# Side-chain swaps in a nanobody against SsrA-binding protein

The target was SsrA-binding protein from *Helicobacter hepaticus*, a partner of tmRNA in the rescue of stalled bacterial ribosomes. The site consisted mainly of β-strands, bordered by loops and a short helix.

Target sequence: MPIRVIAKNKKAYFDYEILQSLESGIVLQGSEVKSIRAGRVNLKDSFIKIIRGEAFLFNAHISFLQTTYTHFKPNERRERKLLLHKKEIDKLFGSVSKESLSIVPLNIYFNQKNKIKLCIALVRGKKLHDKRESIKKKMLEREARAHMKSYGKKL

Starting nanobody: QVQLVETGGGLVQTGGSLRLSCKASGRTSSLYGMGWFRQAPGKERDFVAKIRRSDGSTTYADSVKGRFTISRDNASNMVYLLMNNLKPEDTAVYYCAASADFVFPGIDEDDYGYWGQGTQVTVSS

Backbone model:
């Protein structure tokens, strides 16, 4: 089966240079699986920390379906344990500890076996100057396109 | 740190052919896919084609399917776009792009972290 992306962390591409990425499993409750299948997941401002040799996803929002629970509503932003090989966790921990790097999710998807997986990435923050210049360039390009379009129509 | 350099643009008559090349340098082993985008005068940058490193699978925009072919030479870190049966509406600046996201999910420009400076293709009537 082809890989199917459920949600993307678009802001991460704006905020970070992506150095490398890898697949991770994620420990989910049954209600969370249903919500993710319905596309009710948002990765904005989420991050990953390694704590005592285990990796955890923080601040990812999985919204519960309206009819799932009326009296026992779980925390939609709870931390969730990630499933990675020990060798992978050790390598990521070393990079974060020694190089001042961060780990963020890029997207959540169904893999070829129809299992929910997370694409996580080792990232470095972009300099403020680089972000401002990219925004300026895009704004100037849009403005130029608008002027050329208007000019062509009136001629 | 990845750098992309496009070559092969130019002026060509309607019905003609061009081959664009993109050389990737730097930390290329972290790249999982590459693609081509184009920006025509007065328009937004649009997807043209992509190729995945792992299995060589390709995807094309509907407007170029059957006329354009994307290919990759892993040994030289080159990606090519062979453009046949060119039309005036193919006139644009063509950009090479690359992604370190191993899922390599999409046709959106936001899915690509590295970009070349672009090469002009002009198709005369």
């Amino acid at each position: 089966m082809p890989i199917r992306v459920i949600a993307k962390n678009k802001k991460a591409y704006f905020d970070y240079e992506i150095l490398q990425s890898l697949e991770s499993g994620i420990v989910l409750q049954g209600s969370e699986v249903k919500s993710i299948r319905a596309g009710r997941v948002n990765l904005k401002d989420s991050f990953i920390k390694i704590i005592r040799g285990e990796a955890f996803l923080f601040n990812a929002h999985i919204s519960f379906l309206q009819t799932t629970y009326t009296h026992f509503k779980p925390n939609e932003r709870r931390e969730r344990k990630l499933l990675l090989h020990k060798k992978e966790i050790d390598k990521l921990f070393g990079s974060v500890s020694k190089e001042s790097l961060s780990i963020v999710p890029l997207n959540i998807y169904f893999n070829q076996k129809n299992k929910i997986k997370l694409c996580i990435a080792l990232v470095r923050g972009k300099k403020l100057h680089d972000k401002r210049e990219s925004i300026k360039k895009k704004m100037l390009e849009r403005e130029a396109r608008a002027h050329m379009k208007s000019y062509g129509k009136k001629l | 740190q990845v750098q992309l350099v496009e070559t092969g643009g130019g002026l060509v008559q309607t019905g003609g052919s061009l081959r664009l090349s993109c050389k990737a340098s730097g930390r290329t082993s972290s790249l999982y896919g590459m693609g081509w985008f184009r920006q025509a005068p007065g328009k937004e940058r649009d997807f043209v084609a992509k190729i995945r490193r792992s299995d060589g699978s390709t995807t094309y925009a509907d407007s170029v399917k059957g006329r354009f072919t994307i290919s990759r030479d892993n040994a030289s870190n080159m990606v090519y776009l062979l453009m046949n049966n060119l039309k005036p509406e193919d006139t644009a600046v063509y950009y090479c792009a690359a992604s370190a996201d191993f899922v390599f999910p999409g046709i959106d420009e936001d899915d690509y972290g590295y970009w070349g400076q672009g090469t002009q293709v002009t198709v005369s009537s």

Residues are numbered sequentially along each chain, without an antibody scheme. The target offered hydrophobic and aromatic side chains (Y13, I18, L106, Y109, C119), polar groups (E17, S21, N107) and lysines (K8, K10). The starting binder engaged it chiefly through CDR3, its third complementarity-determining loop.

All structures and outcomes were computed, so every effect on binding is a prediction rather than a measurement. Each design was made from, and compared with, the parent sequence, meaning the best-ranked one at that point.

## D101W and F102Y

Swapping in D101W and F102Y together in CDR3 weakened predicted binding. Binder D101 had hydrogen-bonded to target Y13 and N107, while F102 lay against target S21, L22, E23, Y109 and C119. The design could not be placed reliably. Added bulk may have crowded the interface, but neither swap was isolated.

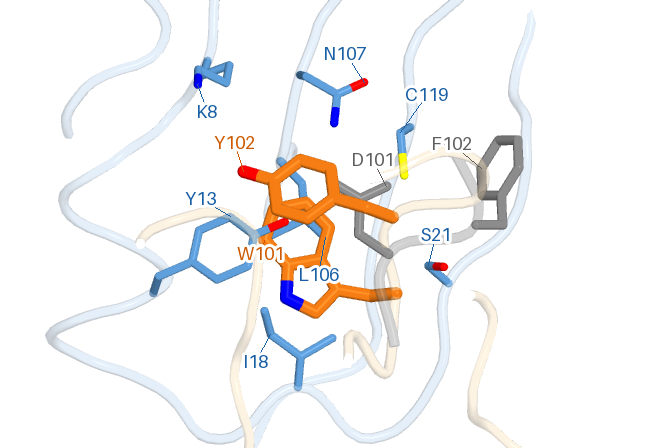
D101W and F102Y laid onto the parent pose near target Y13, S21 and N107, with old side chains gray, new ones orange and target residues blue. Here and below, any dashes link polar atoms that lie close in one sampled model; the discussion ignores those that don't recur across predictions.

## S54T and D111E

The design carrying S54T in CDR2 and D111E in CDR3 ranked better and became the parent sequence. Binder position 54 made no lasting contact in either form, and both acids at 111 formed a salt bridge with target K8. The longer glutamate may have reached the lysine more comfortably, although the contacts did not reveal which swap helped.

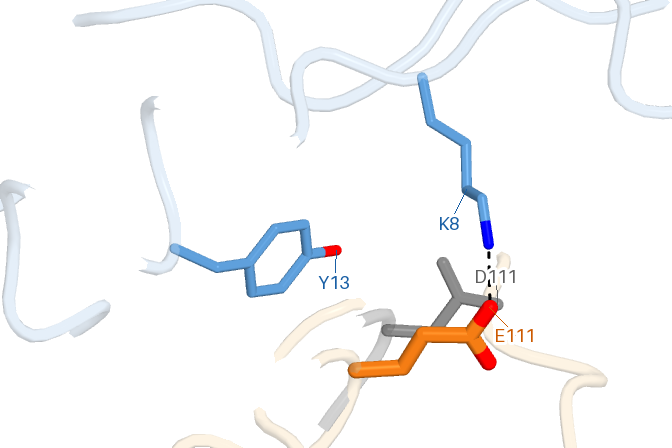
D111E beside target K8 and Y13.

## A100L

A100L was predicted to impair binding. In CDR3, the alanine had rested against target I18 while its backbone hydrogen-bonded to target S21. Leucine yielded no dependable pose, suggesting that this close approach of the main chain left little room for a larger side chain.

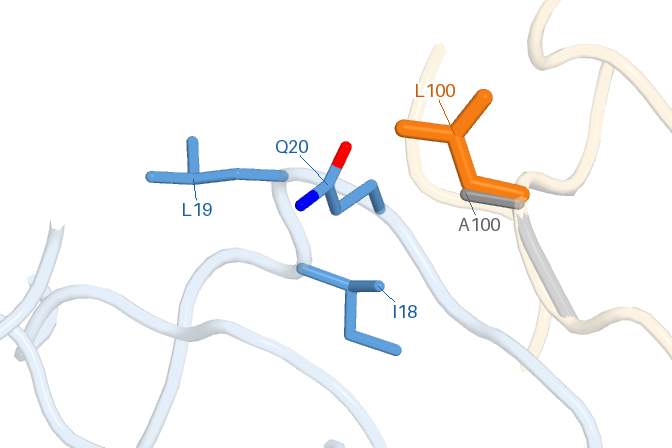
A100L near target I18, L19 and Q20.

## D101Y and V103S

With D101Y and V103S, predicted binding was far weaker. The swaps replaced the carboxylate that bonded to target Y13 and N107 and the valine that sat against target N107, Y109 and C119. No credible pose emerged. An aromatic ring at binder position 101 may have been too large, but the two effects could not be separated.

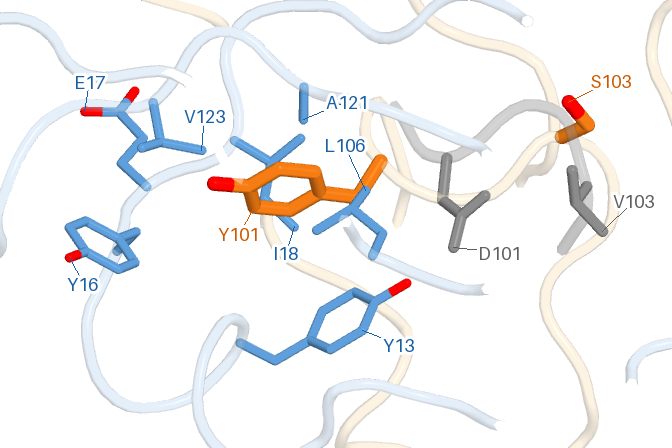
D101Y and V103S laid onto the parent pose, with target Y13, I18 and L106.

## Y32L

The CDR1 swap Y32L underperformed badly in silico. The tyrosine had only grazed target S21, yet with leucine the binder could not be positioned with confidence. Direct contacts did not explain so large a loss; the ring may have supported the conformation of the binding loops.

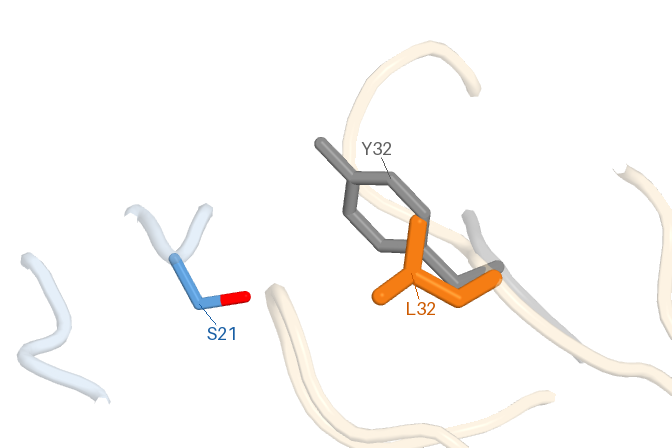
Y32L laid onto the parent pose beside target S21.

## Y114F

Y114F, at the end of CDR3, ranked worse. The tyrosine had hydrogen-bonded to the backbone of target I18, whereas phenylalanine, lacking the hydroxyl, merely brushed target E17 and I18. Binder D101 also lost its packing against target Y13. The likely cost was a polar anchor removed without compensation.

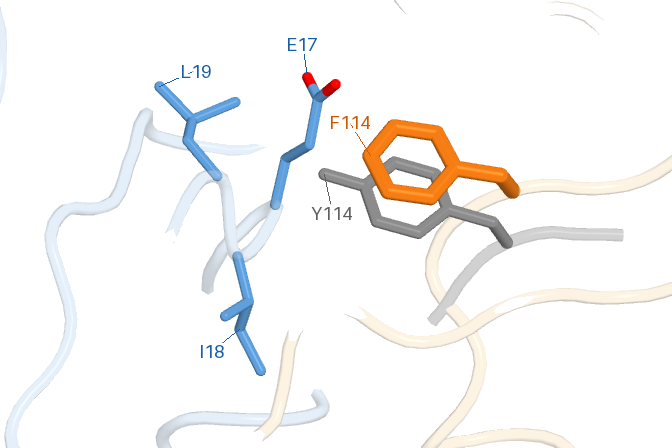
Y114F alongside target E17, I18 and L19.

## A100P and F102P

Introducing A100P and F102P was predicted to be strongly deleterious. Both original residues had made backbone hydrogen bonds to target S21, and the design found no reliable pose. Proline lacks an amide hydrogen and restricts the main chain, so either swap could have disrupted this pairing with the target strand.

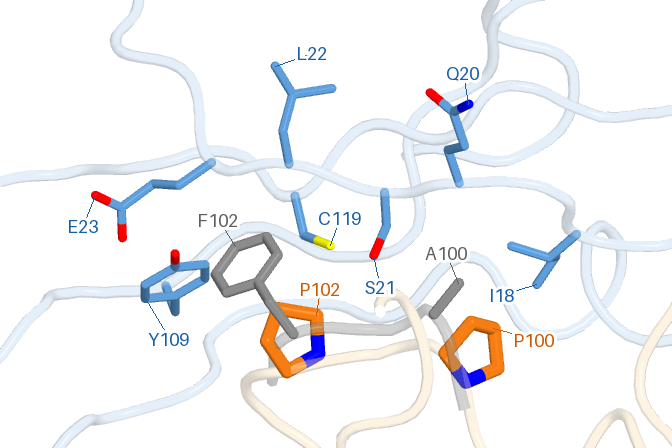
A100P and F102P near target I18, S21, E23 and Y109.

## D101G and Y114R

The combination of D101G and Y114R ranked far worse. It removed the binder side chains that had bonded to target Y13, N107 and the I18 backbone, and the resulting pose was too uncertain to interpret. Glycine may have loosened CDR3, while arginine may have suited a lysine-bearing site poorly.

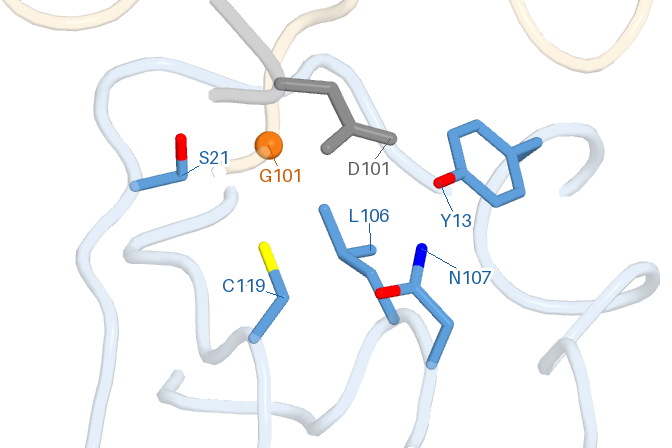
D101G among target Y13, L106 and N107.

## D101I

D101I strengthened predicted binding and was carried forward. Isoleucine gave up the hydrogen bonds to target Y13 and N107, kept the packing on Y13 and L106, and added target I18. Elsewhere, binder D108 gained a salt bridge with target K8, while F102 and V103 lost packing on target Y109 and N107, respectively. This patch appeared to favor a medium-sized hydrophobic side chain over a carboxylate, which is costly to strip of water.

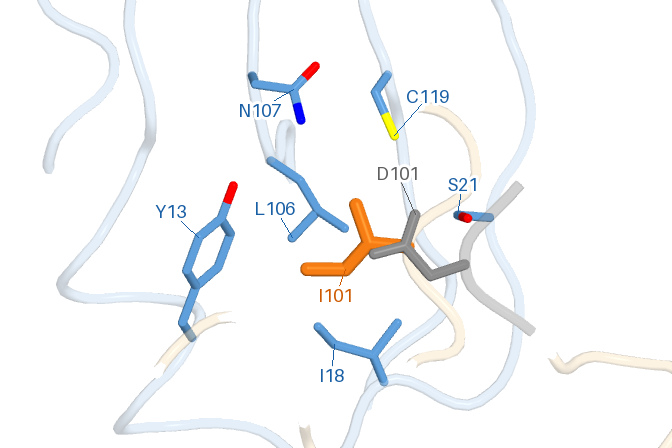
D101I with target Y13, I18, L106 and N107.

## D110E

The CDR3 swap D110E was predicted to be neutral and was not retained. Aspartate had only skimmed target K10 and Y13; glutamate formed a salt bridge with the former and leaned against the latter. Solvent exposure or the cost of ordering a longer side chain may have offset these gains.

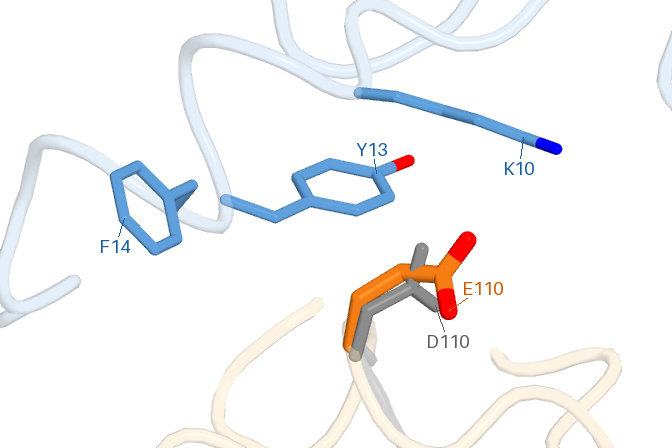
D110E next to target K10, Y13 and F14.

## V103S and P105T

Together, V103S and P105T in CDR3 outperformed the parent sequence in silico and were kept. Valine had packed on target Y109; serine preserved that contact, reached target C119 and hydrogen-bonded to target N107. Threonine lightly touched target I3 and V5, where proline had made no steady contact.

The pose also shifted. Binder D110 gained a salt bridge with target K8 and packing on Y13, and binder E44 met target R145. Meanwhile, binder S30 lost its bond to the target L19 backbone, and Y114 lost its contacts with target E17. The benefit could have come from the serine hydroxyl, the release of proline's constraint, or both.

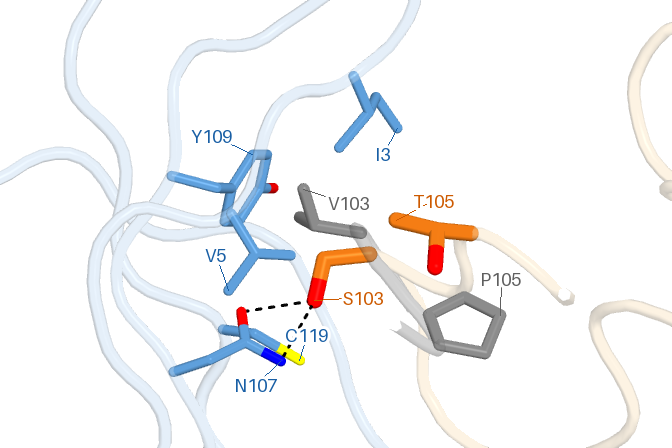
V103S and P105T facing target I3, V5, N107 and Y109.

## D110Q and Y114H

Predicted binding weakened with D110Q and Y114H. The uncharged glutamine lost the salt bridge to target K8 and made only glancing contact with target Y13 and K138. Histidine did not maintain the tyrosine's bond to the target I18 backbone. Either loss could have outweighed the new packing of binder T105 on target V5.

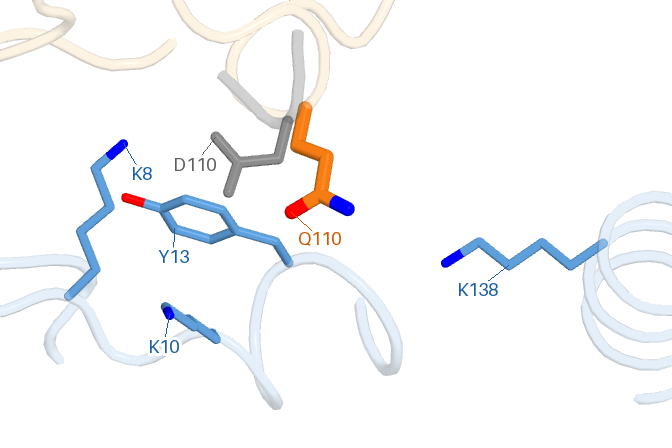
D110Q near target K8, Y13 and K138.

## S103G and Y114V

S103G paired with Y114V was predicted to impair binding severely. Glycine gave up the serine's contacts with target N107, Y109 and C119 and scarcely reached target I3, while valine made no stable contact in place of the bond to target I18. Although binder Y32 gained packing on target S21, losing polar anchors in separate parts of CDR3 probably dominated.

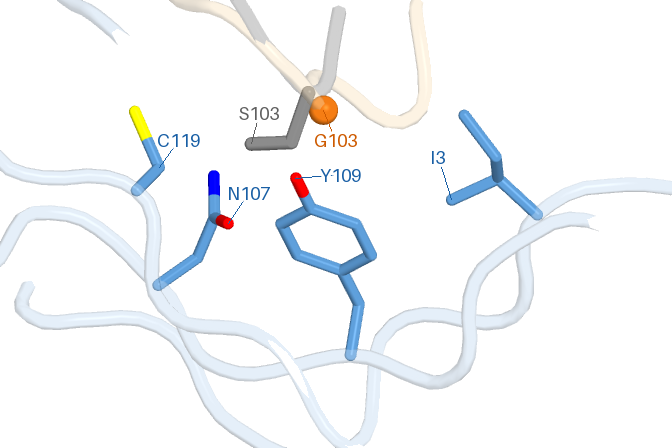
S103G with target I3, N107, Y109 and C119.

## E111Q

E111Q ranked far worse. In the parent sequence, this CDR3 glutamate was by then only marginally in contact with target K8, yet its amide counterpart left no trustworthy pose. Since the two are similar in shape, longer-range attraction to the basic target may have mattered; the direct contact alone did not account for the result.

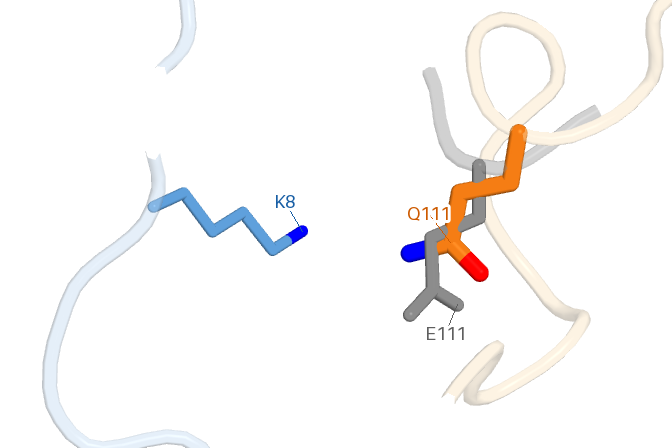
E111Q beside target K8.

## G113Q

G113Q was predicted to be beneficial and entered the parent sequence. The CDR3 glycine had no consistent contact, whereas glutamine packed against target I18. In CDR1, R27 gained a hydrogen bond to the target L19 backbone and Y32 settled against target S21. These additions apparently outweighed the loss of the bond between binder Y114 and the target I18 backbone.

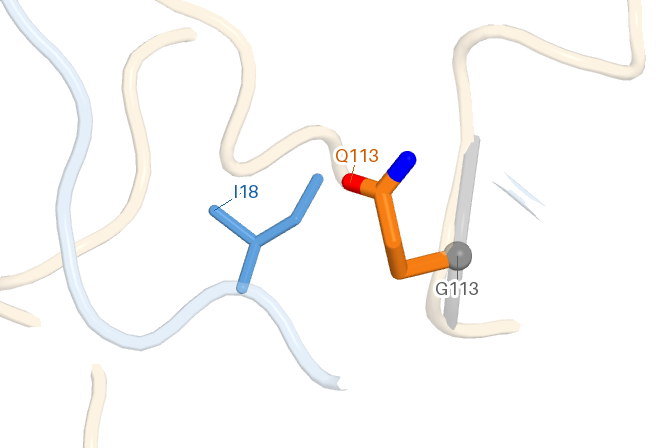
G113Q at target I18, with the old binder laid onto the new pose.

## T105L

With T105L, predicted binding became much weaker. Leucine extended the threonine's packing on target I3 to V5, and binder E111 packed on target K8. However, binder S103 lost its packing on target C119, and like charges drew together: binder R45 with target K137, and binder E109 with target E141. The larger side chain may have gained local contact at the expense of the wider fit.

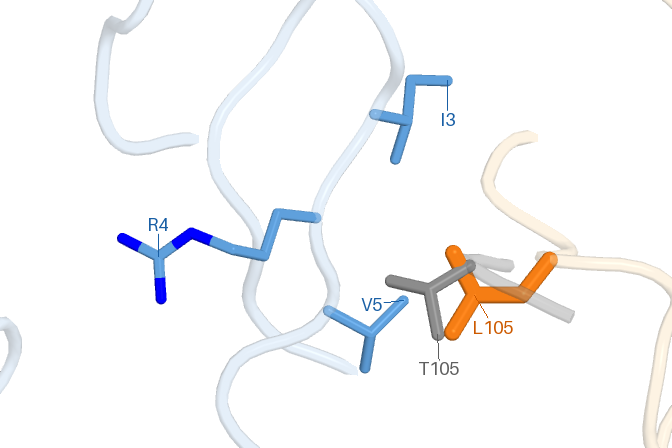
T105L against target I3, R4 and V5.

## S103V and D110E

The design with S103V and D110E underperformed by a wide margin in silico. Valine kept target Y109 and bonded to target N107 through its backbone, but lost target C119. Glutamate moved the salt bridge from target K8 to K10, while binder E111 took up K8. The earlier neutrality of D110E pointed toward the missing serine hydroxyl, though that comparison predated the shift in pose.

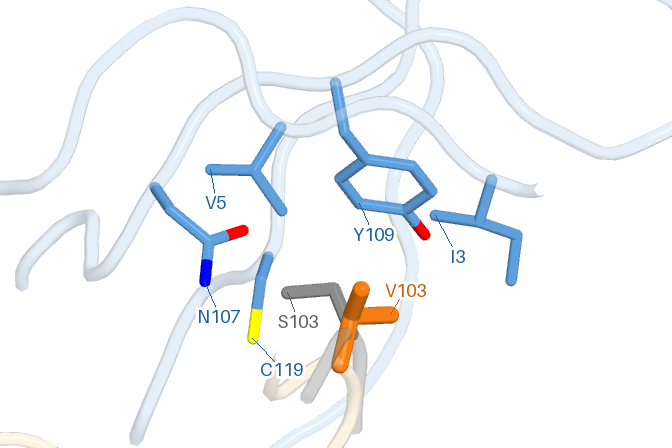
S103V near target N107, Y109 and C119.

## I101W

I101W was predicted to be highly deleterious. Isoleucine had nestled among target Y13, I18 and L106, and tryptophan produced no convincing pose. This isolated swap supported a size limit at binder position 101, consistent with both earlier designs that placed an aromatic residue there.

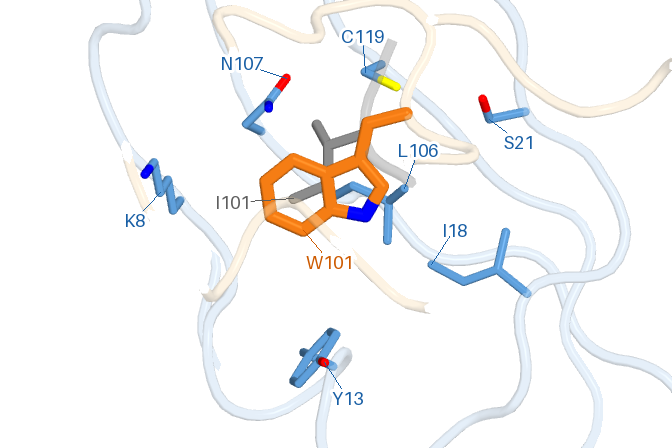
I101W among target Y13, I18 and L106.

## The final sequence and the preferences of the site

The best design overall was the one produced by G113Q. It carried S54T, D101I, V103S, P105T, D111E and G113Q, ranked far better than the starting nanobody, and had a confidently predicted interface.

Final nanobody: QVQLVETGGGLVQTGGSLRLSCKASGRTSSLYGMGWFRQAPGKERDFVAKIRRTDGSTTYADSVKGRFTISRDNASNMVYLLMNNLKPEDTAVYYCAASAIFSFTGIDEDEYQYWGQGTQVTVSS

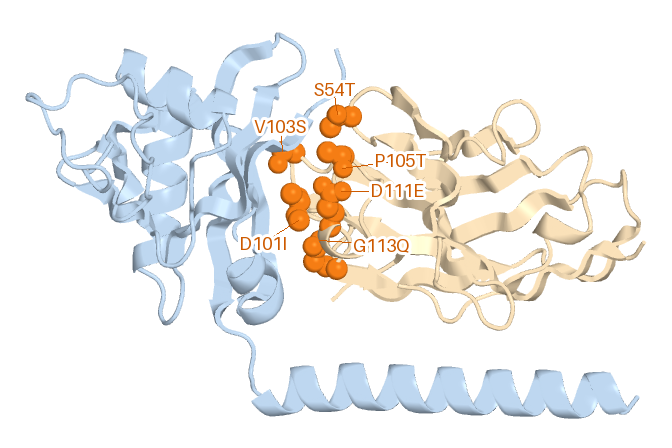
The final complex, with the target pale blue, the binder pale orange and side chains that differ from the start as orange spheres.

The predictions favored a CDR3 whose A100 and F102 made backbone hydrogen bonds to target S21, with a small side chain at 100. Between them, a medium-sized aliphatic residue at 101 suited target Y13, I18 and L106. Serine at binder position 103, introduced alongside threonine at 105, supplied a small polar partner for target N107.

Around this core, the models favored an acidic stretch in the binder, with D108 and D110 pairing with target K8 and a negative charge retained at 111. They also preferred glutamine at 113 against target I18, and tyrosines at binder positions 32 and 114. Binder Q1, R27 and D55 added hydrogen bonds to target E17, L19 and Q112, respectively, but were never varied.

The predictions disfavored leucine at binder positions 32, 100 and 105, large aromatics at 101, and neutralization of 111. On the less direct evidence of paired swaps, they also argued against prolines in the segment bonded to target S21, glycine at 101 or 103, and loss of the charge at 110.